Researcher: This site on bacterial excinuclease ABC subunit C mixes aromatic rings with charged and polar groups, so a binder must cover greasy surface while satisfying hydrogen bonds.

The target is: MKNVHQYYVYILASKIRGTLYIGMTNDLQRRVYEHKMGITKGFTSKYGVNKLIYFETFKDVNEAIEREKRLKKWNRAWKIELFEKNNPSWQDLAKDWYDDILTD

The starting nanobody is: EVQLVESGGGLVQAGGSLRLSCAASGFSISGNLATWYRQAPGKEREWVAAIFADGGAYYADSVKGRFTISRDNSKNTVYLQMNSLKPEDTAVYYCNVPALTASGGTETYWGQGTQVTVSS

Modeller: All structures and binding effects here are computed rather than measured. Numbering is sequential along each chain. Each mutant is built on and compared with the template, the best design so far.

Researcher: Does Y58E+G104I lose predicted affinity?

Modeller: Yes, predicted affinity is lost. In CDR2, Tyr58 hydrogen-bonds to target Arg30, whereas Glu58 bonds to target Tyr33 and meets Ile101. In CDR3, Ile104 reaches target Asn86, where glycine skimmed Phe55 and Leu93. Either swap could be responsible.

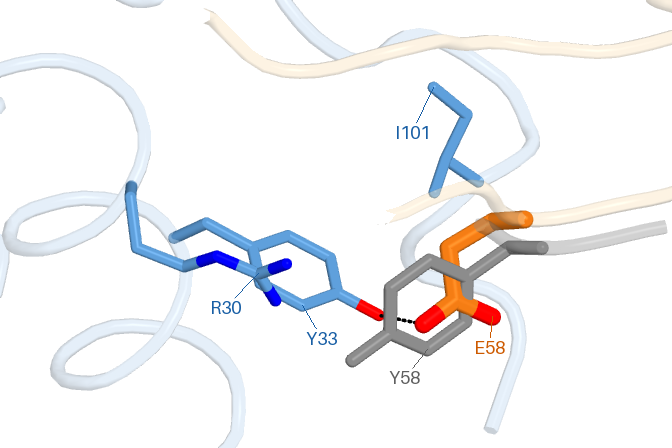
Y58E is shown with the old side chain gray, the new one orange, and target Arg30, Tyr33 and Ile101 blue. The close-ups each come from a single predicted structure, whose polar contacts are dashed; a bond that most other predictions lack is treated as absent in the text.

Researcher: Can N32S+A53P out-bind the template in the model?

Modeller: No, it is predicted to fall short. CDR1 residue 32 only grazes target Gln29 either way. In CDR2, Pro53 presses on target Asp27, which alanine hardly reached. Proline may constrain the loop, but its effect isn't isolated.

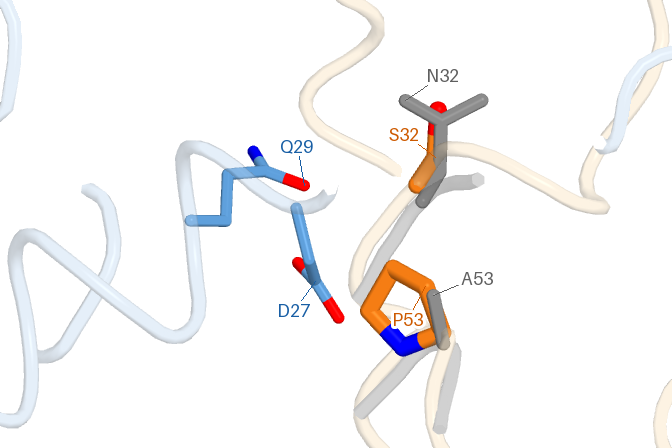
A53P and N32S appear with target Asp27 and Gln29.

Researcher: Does P98T+T106Y tighten or loosen the modelled complex?

Modeller: It loosens the modelled complex. Both original CDR3 residues lie against target Trp97. Tyr106 keeps that contact, while Thr98 loses it but retains the backbone hydrogen bond to target Gln29. Losing proline's fit against the aromatic ring may contribute.

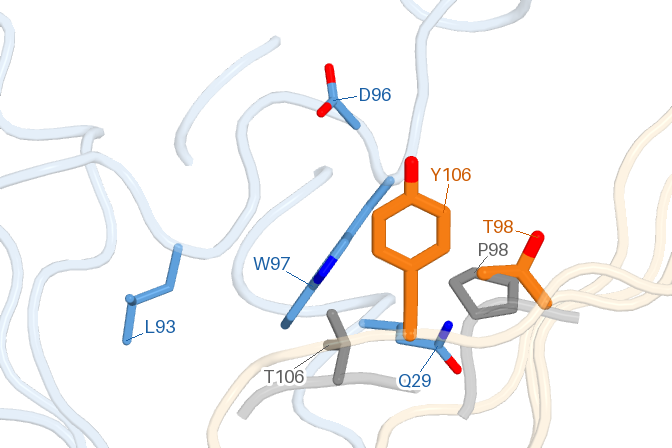
T106Y and P98T appear with target Gln29, Leu93, Asp96 and Trp97.

Researcher: Does L33V+G105E lose predicted affinity?

Modeller: Yes, the predicted loss is large. CDR1's Leu33 nestles against target Gln29 and Tyr98, its backbone bonding to Gln29, while CDR3's Gly105 brushes target Phe55. The mutant cannot be placed reliably. Valine may be too short, or glutamate unwelcome beside a nonpolar ring.

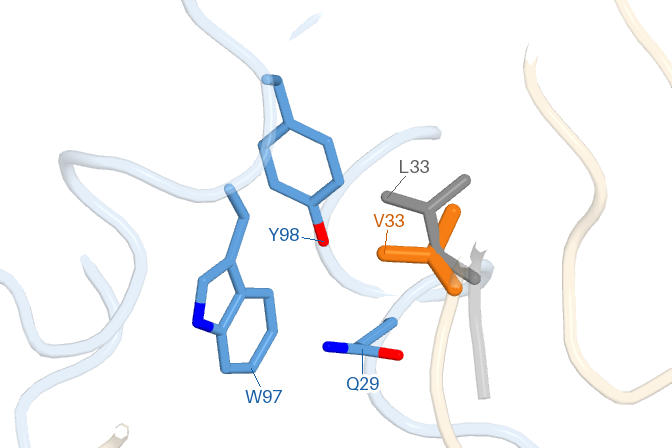
L33V is drawn with target Gln29, Trp97 and Tyr98.

Researcher: Is G31T+A53Y expected to out-bind the template?

Modeller: No, its predicted binding falls short. CDR1's Gly31 scarcely meets target Gln29, whereas Thr31 rests on target Val4, and Tyr53 increases contact with target Asp27. These added contacts don't explain the decline.

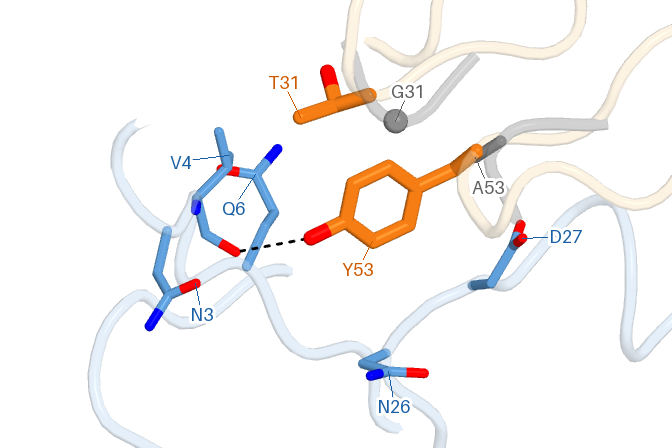
A53Y and G31T appear with target residues including Val4 and Asp27.

Researcher: In the model, does S28Y+N32F tighten or loosen the complex?

Modeller: It tightens the modelled complex and becomes the template. CDR1's Ser28 had no lasting contact, but Tyr28 lies against target Met1 and Val4, nonpolar partners suited to its ring. Phe32 only skims target Tyr8 and Gln29. Tyr28 looks the likelier contributor, though this pair cannot establish that.

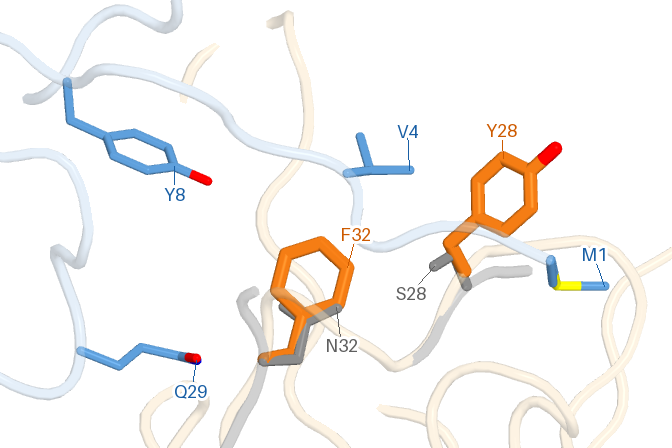
S28Y and N32F appear with target Met1, Val4, Tyr8 and Gln29.

Researcher: Does A53L cost predicted affinity?

Modeller: Yes, predicted affinity drops. Leu53 leans on target Asp27, which alanine merely brushed. A larger greasy group may shield that carboxylate from water without offering a hydrogen bond, which would also fit the proline and tyrosine mutants.

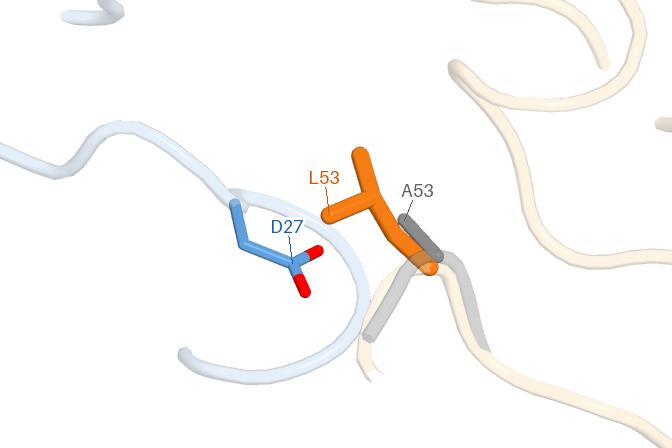
A53L is drawn beside target Asp27.

Researcher: Can D54T out-bind the template in the model?

Modeller: Yes, it is predicted to, and the swap is kept. CDR2's Asp54 formed a salt bridge with target Arg30 but sat near the negative target Asp27. Neutral Thr54 hydrogen-bonds to both, and binder residues 53 and 54 make backbone bonds to Asp27. Less repulsion and these bonds plausibly outweigh the lost bridge.

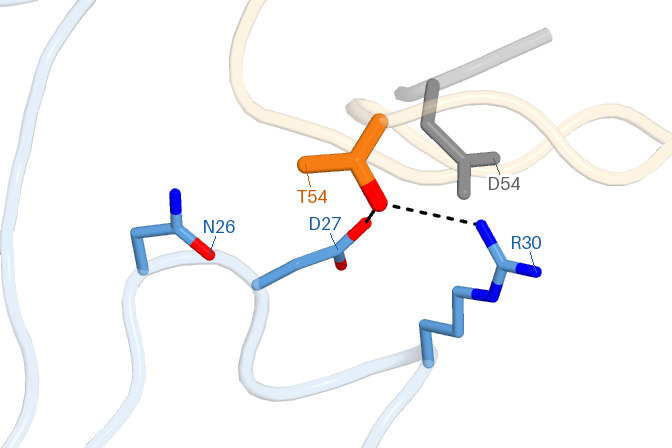
D54T appears with target Asn26, Asp27 and Arg30.

Researcher: Does Y58L tighten or loosen the computed complex?

Modeller: It tightens the computed complex, so Leu58 joins the template. By now Tyr58 only rests against target Tyr33, without its earlier hydrogen bond, and leucine does likewise. Binder Phe52 also loses contact with target Tyr98, so the contacts leave the gain unexplained.

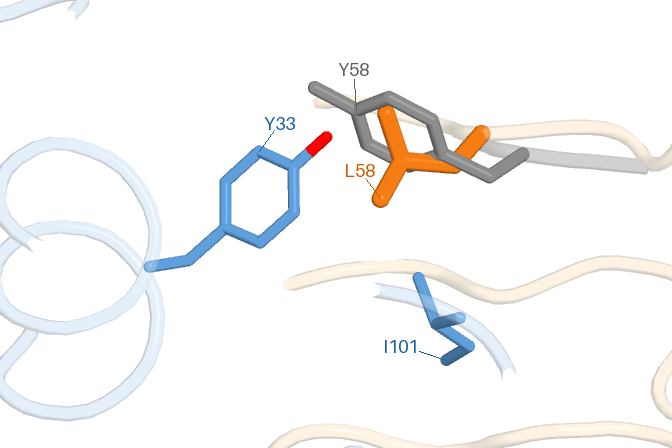
Y58L is drawn with target Tyr33 and Ile101.

Researcher: Does T54D+A102P lose predicted affinity?

Modeller: Yes, predicted affinity is lost. Asp54 regains the salt bridge to target Arg30 but trades its hydrogen bonds to target Asp27 for neighbouring like charges. CDR3 residue 102 hardly meets target Thr57 either way, so the reversion is the likelier cause.

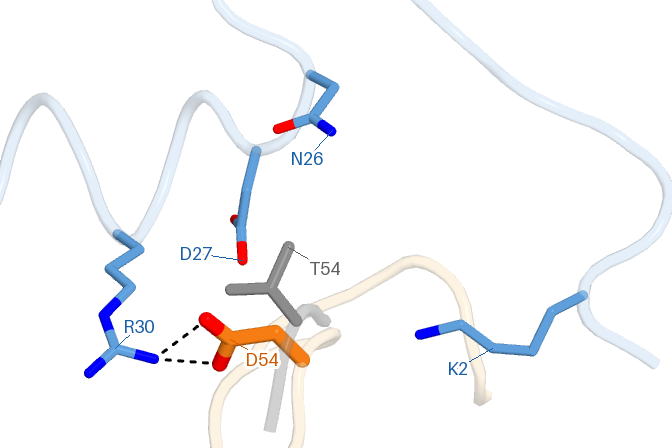
T54D appears with target Lys2, Asn26, Asp27 and Arg30.

Researcher: Is F52E expected to out-bind the template?

Modeller: No, it is predicted to fall far short. CDR2's Phe52 covers Gln29, Arg30 and Tyr33 on a target helix, and the mutant has no dependable bound arrangement. Glutamate probably cannot replace that broad ring, and may bring negative charge near target Asp27.

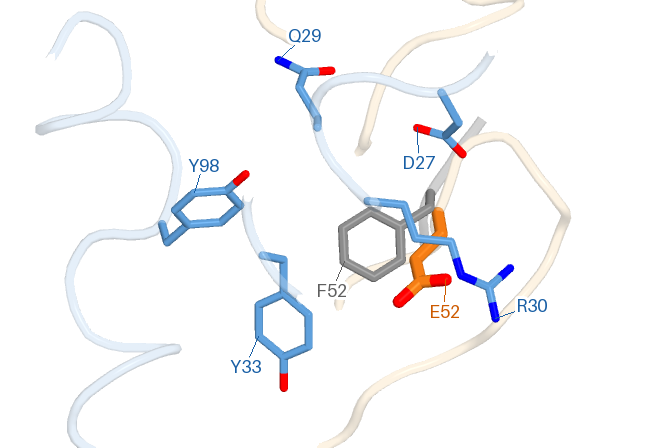
F52E is overlaid on the template's pose, with target Asp27, Gln29, Arg30, Tyr33 and Tyr98.

Researcher: Does Y28S+T54D tighten or loosen the modelled complex?

Modeller: It loosens the modelled complex. Tyr28 covered target Met1, Lys2 and Val4, while serine just brushes Met1. Asp54 again forfeits the hydrogen bonds to target Asp27. Both losses may matter, in unknown proportions.

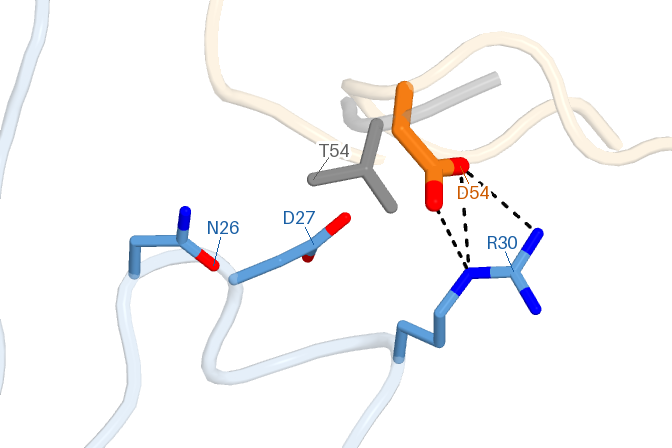
T54D is drawn with target Asn26, Asp27 and Arg30.

Researcher: Does T106I lose predicted affinity?

Modeller: Yes, predicted affinity falls. In this template, Thr106 hydrogen-bonds to target Trp97. Isoleucine lacks the hydroxyl and instead contacts target Phe55, Leu93 and Trp97. The polar bond appears worth more than the extra nonpolar contact.

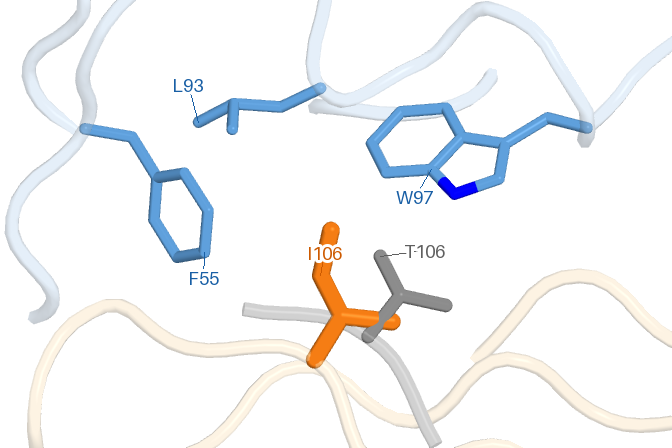
T106I appears with target Phe55, Leu93 and Trp97.

Researcher: Can F52W+G56L out-bind the template in the model?

Modeller: No, its predicted binding falls short. Trp52 keeps the helix contacts and adds target Tyr98, while CDR2's Leu56, like glycine, only grazes target Arg30. Binder Tyr28 loses target Lys2. Bulk from either swap might shift the nanobody.

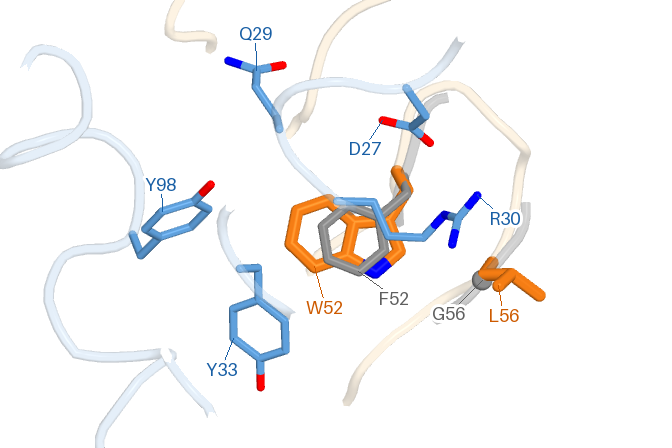
F52W and G56L appear with target Asp27, Gln29, Arg30, Tyr33 and Tyr98.

Researcher: Does G104F tighten or loosen the computed complex?

Modeller: It loosens the computed complex. Gly104 skimmed target Phe55 and Leu93, whereas Phe104 settles on target Tyr54 and Asn86, and binder Tyr28 again loses target Lys2. The loop may need glycine's flexibility or small size, consistent with the earlier isoleucine mutant.

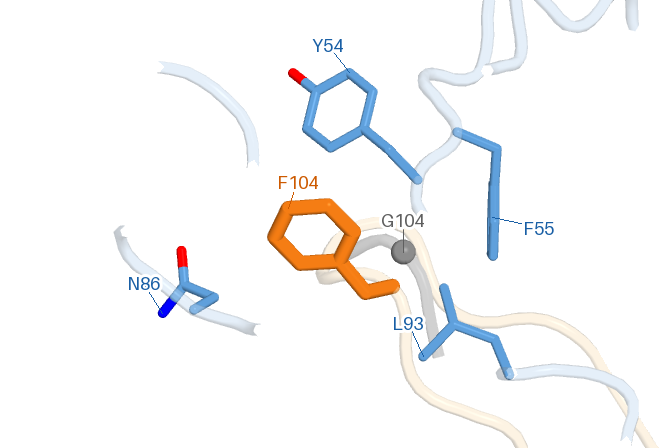
G104F is drawn with target Tyr54, Phe55, Asn86 and Leu93.

Researcher: Does L100S cost predicted affinity?

Modeller: Yes, predicted affinity falls steeply. CDR3's Leu100 sits among target Tyr8, Leu28, Gln29, Phe55 and Trp97. With serine, no trustworthy placement emerges. A small polar side chain presumably leaves this largely hydrophobic patch uncovered.

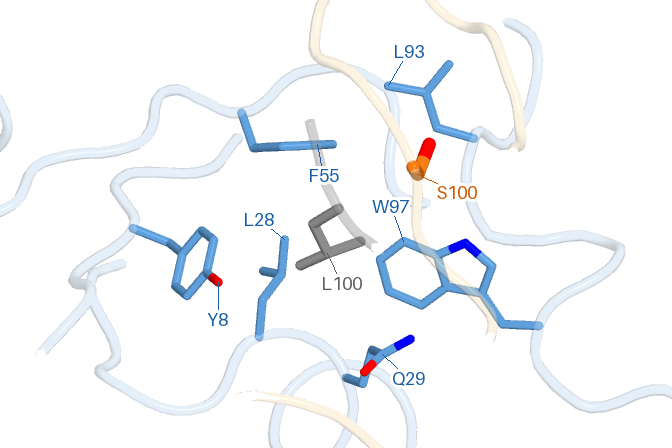
L100S appears with target Tyr8, Leu28, Gln29, Phe55, Leu93 and Trp97.

Researcher: Is A50V expected to out-bind the template?

Modeller: No, the prediction is roughly a tie, so alanine stays. In CDR2, Val50 rests on target Ile101, which alanine scarcely reached. The added nonpolar contact seems tolerated without clear benefit.

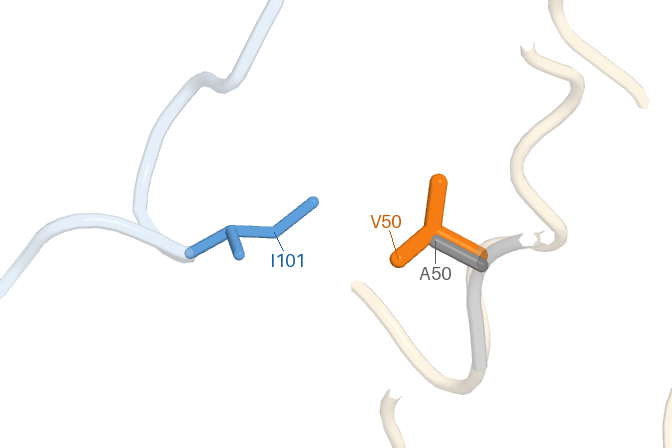
A50V is drawn beside target Ile101.

Researcher: Which design is best overall?

Modeller: The one carrying S28Y+N32F+D54T+Y58L. Its predicted binding is far better than the starting nanobody's, and its interface is modelled with confidence.

Its sequence is: EVQLVESGGGLVQAGGSLRLSCAASGFYISGFLATWYRQAPGKEREWVAAIFATGGALYADSVKGRFTISRDNSKNTVYLQMNSLKPEDTAVYYCNVPALTASGGTETYWGQGTQVTVSS

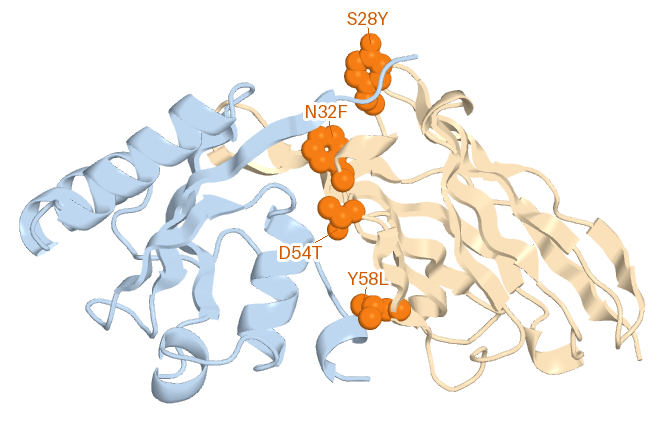
The whole final complex shows the target in pale blue, the binder in pale orange and the changed side chains as orange spheres.

Researcher: What does this target want from a binder?

Modeller: The predictions favor a nonpolar core on the binder: Leu100 in the patch around target Trp97, and Phe52 across the target helix. Binder Leu33 and Pro98 add packing and backbone bonds to target Gln29, though neither was changed alone. Framework Tyr37 and Trp47 meet the target's acidic tail but remain untested.

Around that core, they favor neutral hydrogen-bonding side chains, with binder Thr54 facing target Asp27 and Arg30, and binder Thr106 facing target Trp97. They also prefer leucine at binder position 58 and the CDR1 aromatic pair Tyr28 and Phe32.

They argue against negative charge at binder positions 52 and 54, a small polar residue at 100, and extra bulk at 53 or 104. More contact alone is a poor guide, especially when it puts a greasy group against a charge or replaces a hydrogen bond.